# Reshaping a nanobody against ribosomal protein L7Ae, swap by swap

The surface in question is a mostly helical patch on 50S ribosomal protein L7Ae from Candidatus Lokiarchaeota, with the start of the protein's chain lying at its edge. Nonpolar and charged side chains sit side by side here. The binder is a 113-residue nanobody. All the structures below come from computer models, and the effects on binding are predicted from those modelled interfaces, not measured.

Target sequence: MSYVDYDVPDALKNKVLDFVKNTVKKNGRIKKGMNECTKSIERSKAKLVVIASDISPAEIVMHLPPIAQEKKIPYVFVNTKAELGKAAEIHTPCSALAILEFDKSIEADFKEILKQTSNLRK

Starting nanobody: DVQLVESGGGLVQPGGSLRLSCAASESLSKFILMAWYRQGPGEQRELVAVISRAGFARYADSVKGRFTISRDNAKNMVYLLMSNLRPEDTAVYYCNRITGGPWGQGTQVTVSS

The predicted pose of the binder on its target:
């Protein structure tokens, strides 16, 4: 897809999905969907942006990487909107989401995700 | 609401180039993302390029490598440099914020031999 600008290994994709799920389970704060994700990035509230790789047409989400780069907010790709929706515990596919707040118990997982995404984008 | 005025369109032969301009009525510094869209005859309006305030850009696959979006925040201008134009690039081109808002009249680009 034209908006996917770096390759993410399957192991990292799985860590990201687990992190989304654990954020929800531990009463963290996630904004779901393209519009809410965009707002969270613009307002510098997002700590991580997760984008599905199977969005068609690509125009729906192709602005998310440049706005995240502008705000210096990390973004990462997972395989499908179906699996992202499932990780976020919603009954519909999720094209993108932003993680705003998460419990300190999963902070080490967050930092590992940031480290790996930073290495891949360079 | 911001007012946007597109210009620079015209009739051009295949392989030719055009530079479109978009003048904004207020400071572009307020808008982190600006975009160019186009609408061909009988088609829906489609996004062709986006650019952030700092200059990070993305392009639709159909125009990647041929079009360049840029912005001059000091002059409140957004530009689209179109190269190696093809008949399928024929459309009315519009600029706007990615979050929407009122559309301008657009500028017609016609690529024809």

Residues are numbered sequentially along each chain, not by an antibody scheme, and CDR1, CDR2 and CDR3 are the nanobody's variable loops. Each round makes one swap in the working design, the best version so far, and compares the two. At the outset, the nanobody has no reliably modelled position on the target.

## Round 1: What does Ala54→Gly do in CDR2?

Result: The swap is expected to hurt.

Neither version settles into a trustworthy pose, so there are no contacts to explain the difference. Glycine removes a methyl group and gives the backbone more freedom, which may loosen the loop. The starting sequence remains the working design.

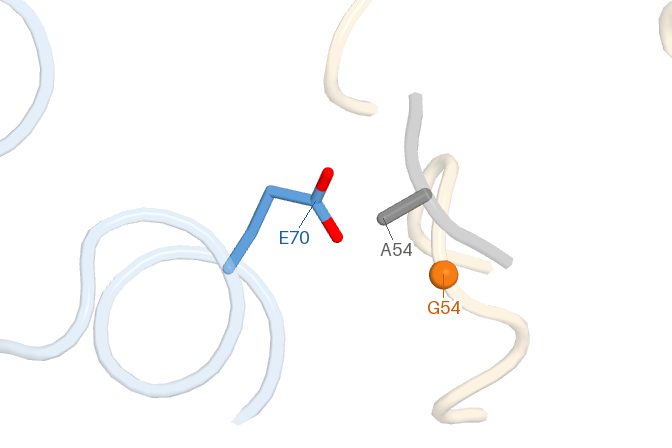
Ala54→Gly beside target Glu70, with the old side chain in gray, the new one in orange and the target's residues in blue. Throughout, dashed lines are the polar contacts of just the one model drawn; the discussion ignores those that don't recur across predictions.

## Round 2: How does Ala54→His fare?

Result: Histidine is expected to help, and it enters the working design.

The complex now has a credible pose. The nanobody's His54 rests against target Glu70 and hydrogen-bonds to it through both backbone and side chain. A histidine ring can donate a hydrogen bond to a carboxylate, which alanine and glycine side chains cannot, so it plausibly helps fix the loop in place.

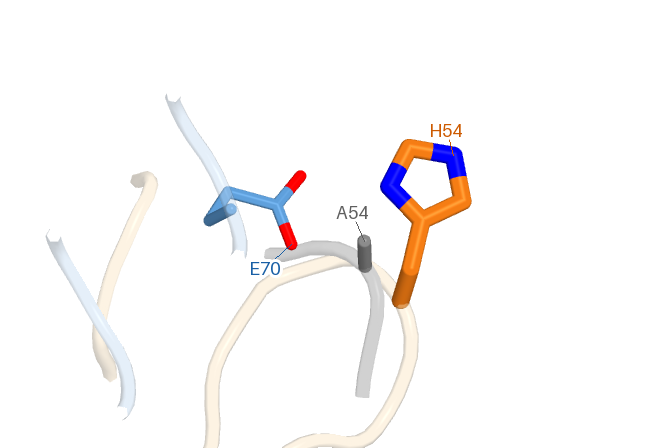
Ala54→His, shown with target Glu70.

## Round 3: What comes of Phe56→Tyr in CDR2?

Result: Predicted binding is about the same, so Phe56 stays.

Either ring lies against target Pro66, Gln69 and Glu70, and tyrosine's hydroxyl picks up no hydrogen bond with them. Elsewhere, the nanobody's Leu47 gains contact with target Glu59, while its Ile32 loses touch with target Glu42. The shared ring appears to matter more than what sits at its tip.

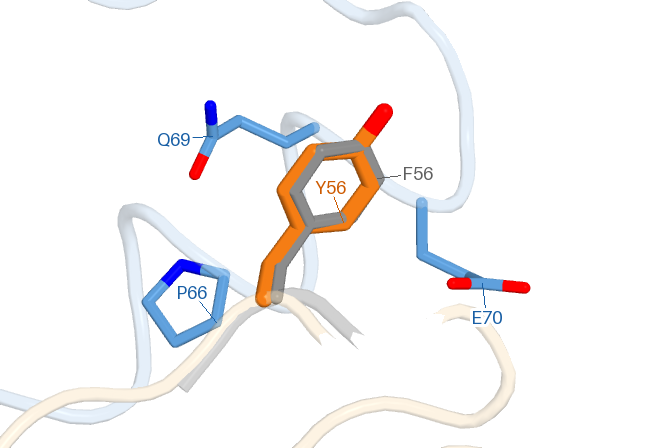
Phe56→Tyr, shown with target Pro66, Gln69 and Glu70.

## Round 4: What happens with Tyr59→Met in CDR2?

Result: This swap is expected to help a great deal. Met59 is carried forward.

Both the old and new side chains only graze target Met62. The nanobody's Leu47 comes up against target Glu59, but that also happened in round 3 without benefit. Methionine is more flexible than tyrosine and lacks its polar hydroxyl, yet the contacts do not account for so large a gain.

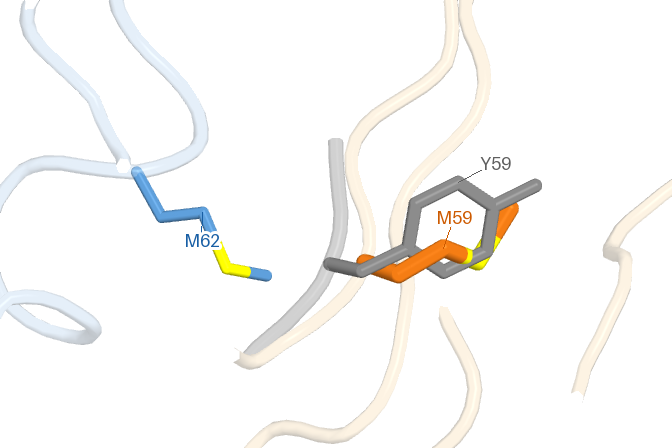
Tyr59→Met, shown with target Met62.

## Round 5: What is the effect of Ile32→Arg in CDR1?

Result: Arginine is expected to hurt badly, and the working design keeps Ile32.

The isoleucine nestles against target Glu42, Ile67 and Glu70. With arginine, the nanobody can no longer be placed with confidence. Nearby glutamates might seem to invite a positive charge, but a long, charged side chain is probably a poor substitute for a compact hydrocarbon next to Ile67.

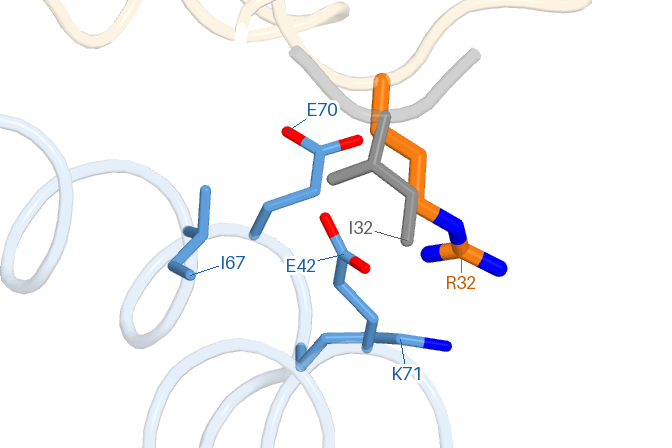
Ile32→Arg, shown with target Glu42, Ile67, Glu70 and Lys71.

## Round 6: Where does Arg58→Ala in CDR2 lead?

Result: The change is expected to help, so Ala58 joins the working design.

The nanobody's Arg58 forms a salt bridge with target Asp5, hydrogen-bonds to Gln69 and leans on Pro66. Alanine gives up the polar links, keeps Pro66 and adds contact with target Met62. Exposed salt bridges often earn little because water competes for both partners, and a small methyl group may suit this nonpolar spot better.

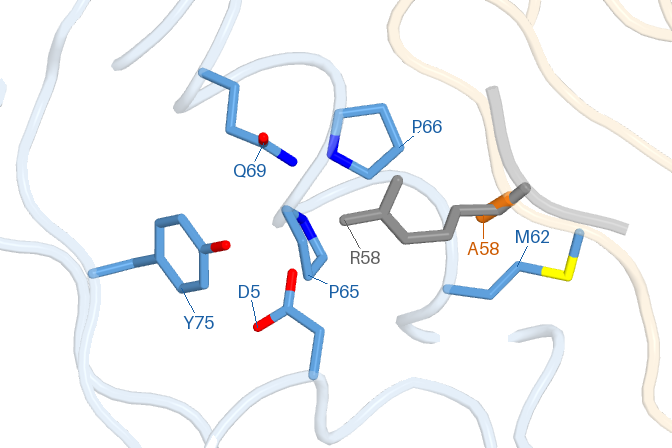
Arg58→Ala, shown with target Asp5, Met62, Pro65, Pro66, Gln69 and Tyr75.

## Round 7: How does Phe56→Gly play out?

Result: Glycine is expected to hurt considerably. Phe56 is retained.

The phenyl ring covers target Pro66, Gln69 and Glu70, whereas glycine just brushes Pro66. The nanobody's Arg53 gains a salt bridge to target Glu70, but that does not make up the loss. Aromatic rings stack well on proline, and losing that broad contact is the likely cost.

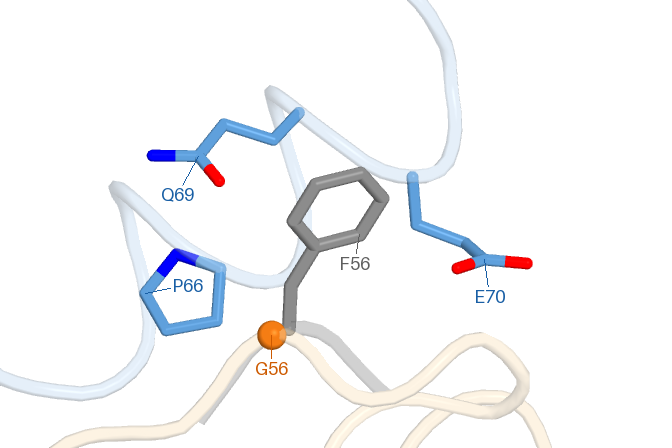
Phe56→Gly, shown with target Pro66, Gln69 and Glu70.

## Round 8: What does Phe56→Tyr do in the current design?

Result: No real change in binding is expected, and the working design stays as it is.

With Met59 and Ala58 now in the nanobody, tyrosine still meets the same target residues as phenylalanine: Pro66, Gln69 and Glu70. Together with rounds 3 and 7, this suggests that the position needs a ring and is indifferent to the hydroxyl.

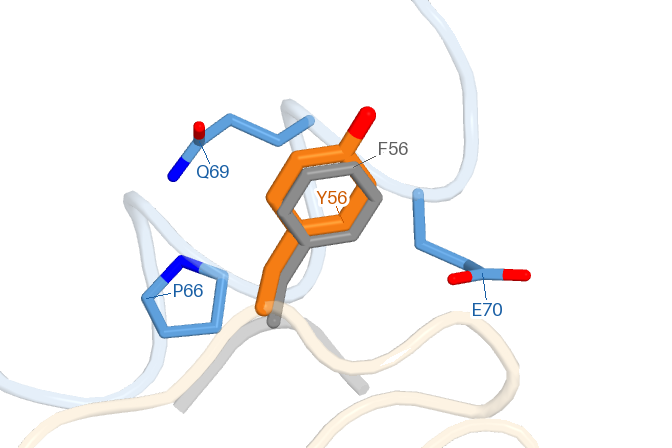
Phe56→Tyr, shown with target Pro66, Gln69 and Glu70.

## Round 9: What follows from Val50→Gln in CDR2?

Result: The swap is expected to hurt severely, so Val50 remains.

Valine sits against target His63 and Pro66, and the glutamine variant has no dependable pose. Glutamine is longer and ends in an amide that needs hydrogen-bond partners. It may find neither room nor partners in a space that valine fills.

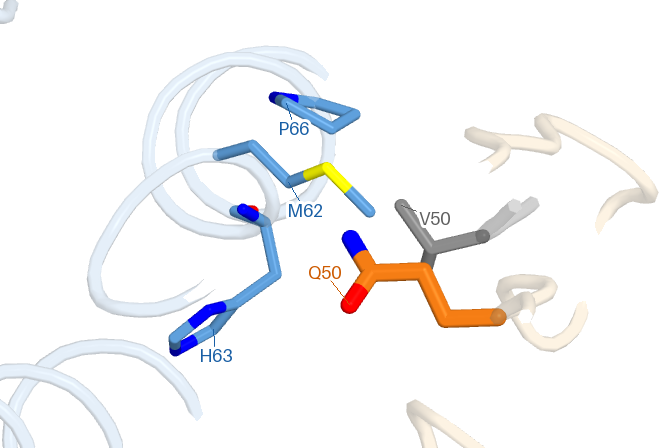
Val50→Gln, shown with target Met62, His63 and Pro66.

## Round 10: How does His54→Glu turn out?

Result: Glutamate is expected to hurt a lot, and His54 holds its place.

The nanobody's Glu54 still touches target Glu70 and keeps the backbone hydrogen bond. However, the side-chain hydrogen bond is gone, and the two negative charges now lie close together. Repulsion is the likely problem, and a salt bridge gained between the nanobody's Arg53 and target Glu70 does not offset it.

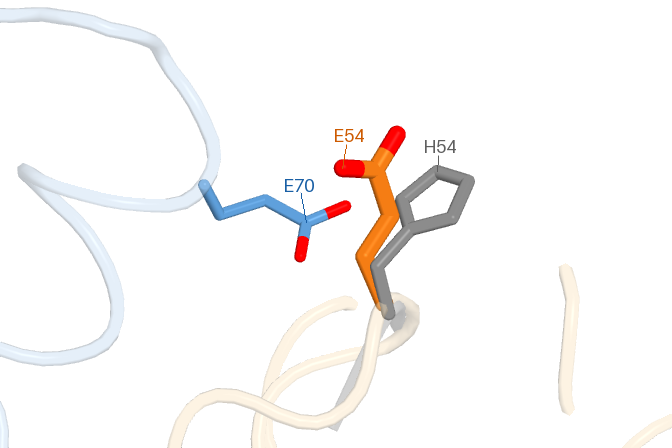
His54→Glu, shown with target Glu70.

## Round 11: What does Ser52→Asn bring to CDR2?

Result: Asparagine is expected to hurt substantially. The working design keeps Ser52.

Serine tucks against target Glu70 and hydrogen-bonds to it. Asparagine still touches Glu70, but it bonds instead to target Gln69 and the backbone of Pro66, and also presses on Pro66. The nanobody's Arg53 gains packing and a salt bridge with Glu70, and its Phe56 reaches target Pro65.

Meanwhile, the nanobody's Ile32 loses target Ile67, Val50 loses target His63, and His54 loses its backbone bond to Glu70. The larger side chain seems to shift the whole fit, at a cost the new contacts cannot repay.

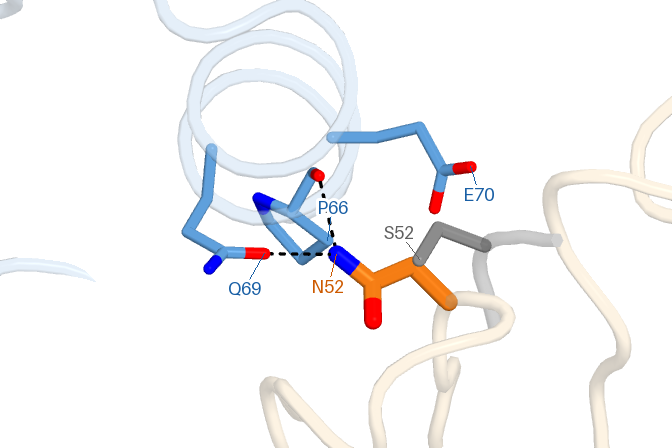
Ser52→Asn, shown with target Pro66, Gln69 and Glu70.

## Round 12: What is the outcome of His54→Tyr?

Result: This change is expected to hurt heavily, leaving His54 in the working design.

Histidine's hydrogen bonds and packing with target Glu70 give way to a model with no reliable placement. Tyrosine can also donate a hydrogen bond, but from the far end of a larger ring. The site therefore seems to want a donor of histidine's size and reach.

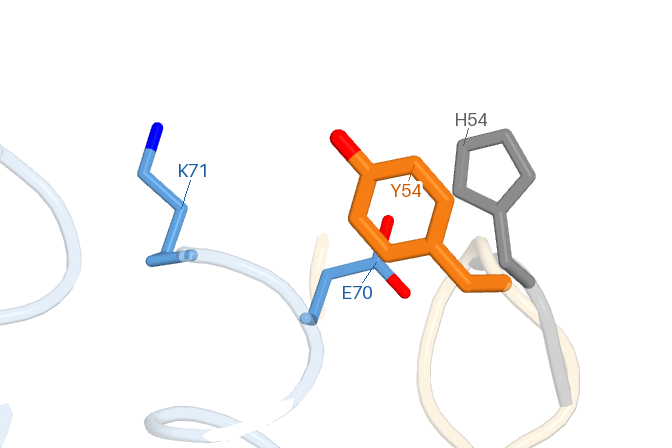
His54→Tyr, with the variant laid onto the earlier design's pose and target Glu70 and Lys71 drawn.

## Round 13: How does Leu33→Thr in CDR1 fare?

Result: Threonine is expected to hurt markedly, and Leu33 stays.

Leucine lies against target His63 and Ile67. Threonine leaves both and hydrogen-bonds to target Glu70 through its backbone and side chain, while the nanobody's neighboring Ile32 loses Ile67 and Glu70. As in round 11, new hydrogen bonds appear to be poor payment for lost nonpolar packing.

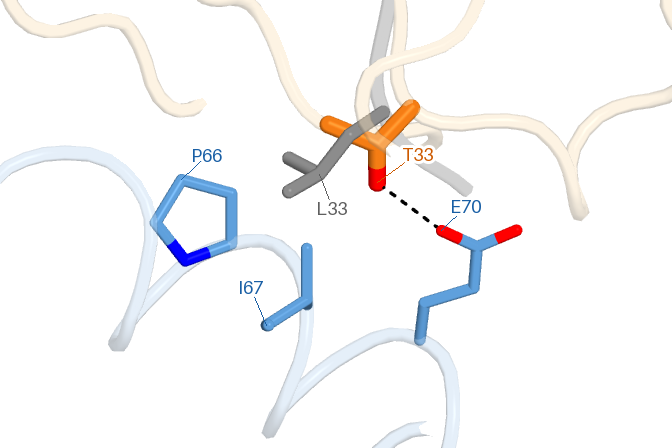
Leu33→Thr, with the old binder laid onto the new pose and target Pro66, Ile67 and Glu70 drawn.

## Round 14: What comes of Ile32→Tyr?

Result: The swap is expected to hurt greatly, so the working design is unchanged.

Isoleucine contacts target Glu42, Ile67 and Glu70, while the tyrosine variant cannot be positioned with any certainty. Tyrosine and the arginine of round 5 are both larger than isoleucine and have polar ends. Either feature could be the trouble, and these swaps do not separate them.

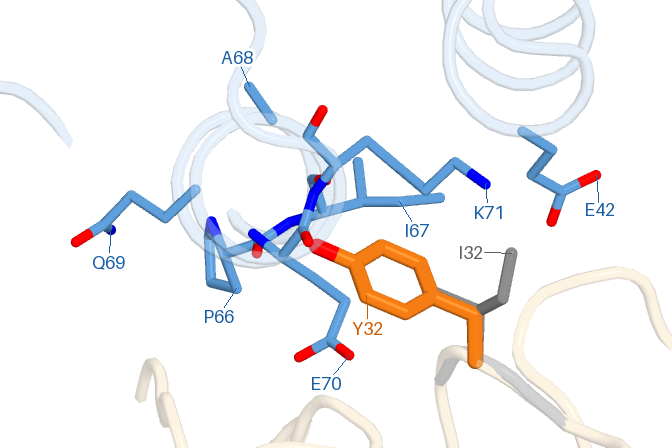
Ile32→Tyr, with the variant laid onto the earlier design's pose and target Glu42 and Pro66 through Lys71 drawn.

## Round 15: What does Ile98→Phe do in CDR3?

Result: Phenylalanine is expected to help, and the working design takes it on.

The nanobody's residue 98 rests on target His63 both before and after the swap. A flat aromatic ring may fit against histidine's ring better than a branched side chain does. That is an inference, since the contact partner does not change.

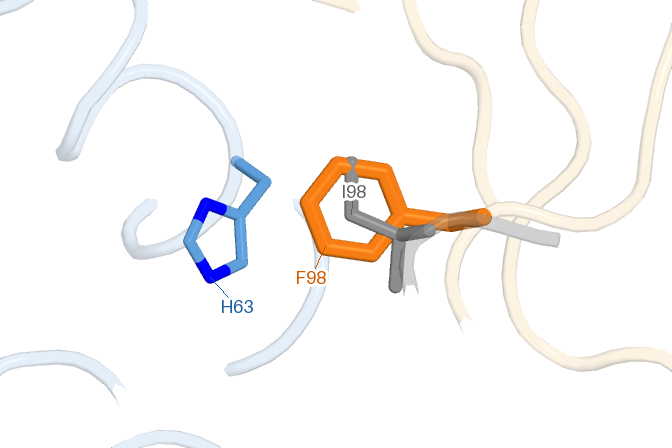
Ile98→Phe, shown with target His63.

## Round 16: What happens with Met59→Phe?

Result: Binding is predicted to be essentially unchanged, and Met59 is kept.

Both side chains merely skim target Ser2 and Met62. Since phenylalanine is tolerated, an aromatic ring alone is unlikely to explain tyrosine's poorer showing in round 4. The hydroxyl is a possible culprit, though the rest of the nanobody has changed since that comparison.

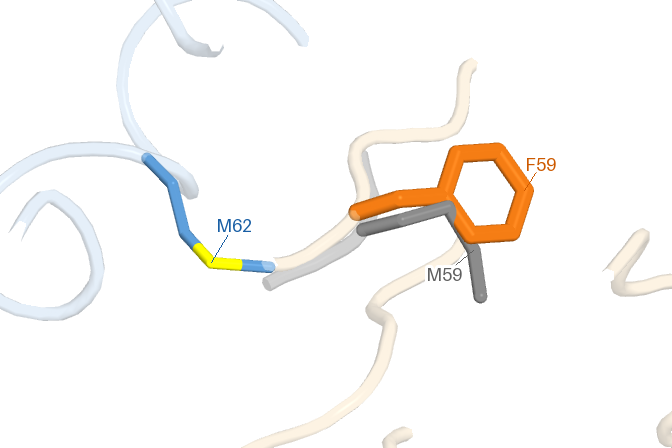
Met59→Phe, shown with target Met62.

## The final design

The best design overall carries Ala54→His, Arg58→Ala, Tyr59→Met and Ile98→Phe. It is predicted to bind far better than the starting nanobody, and its interface is modelled with confidence.

Final nanobody: DVQLVESGGGLVQPGGSLRLSCAASESLSKFILMAWYRQGPGEQRELVAVISRHGFAAMADSVKGRFTISRDNAKNMVYLLMSNLRPEDTAVYYCNRFTGGPWGQGTQVTVSS

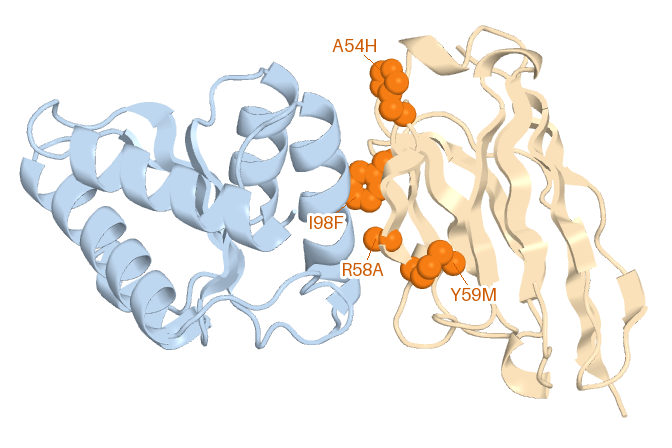
The whole final complex, with the target in pale blue, the nanobody in pale orange and the side chains that differ from the start as orange spheres.

## What this target wants from a binder

Around target Glu70, the predictions favor well-fitted hydrogen-bond donors: a small serine at nanobody position 52 and histidine at 54. The nanobody's Arg53 adds a salt bridge and a backbone hydrogen bond there in the final model, although it is never swapped.

Across target Met62, His63, Pro66 and Ile67, they favor nonpolar side chains of the right size. On the nanobody, that means Ile32 and Leu33 against Ile67, Val50 and Phe98 against His63, phenylalanine or tyrosine at 56 over Pro66, and a small alanine at 58. At the lightly engaged position 59, methionine and phenylalanine do about equally well. The framework also makes contacts, untested by any swap: Leu47 with target Met62, Ala60 with target Glu59, and Asp61 and Lys64 with target Ser2.

The predictions argue against a negative charge facing Glu70, glycine or tyrosine at nanobody position 54, a larger residue such as asparagine at 52, and removing the ring at 56. They also disfavor polar or charged replacements at 32, 33 and 50. On this surface, an extra hydrogen bond or salt bridge is not expected to pay when it costs snug nonpolar packing.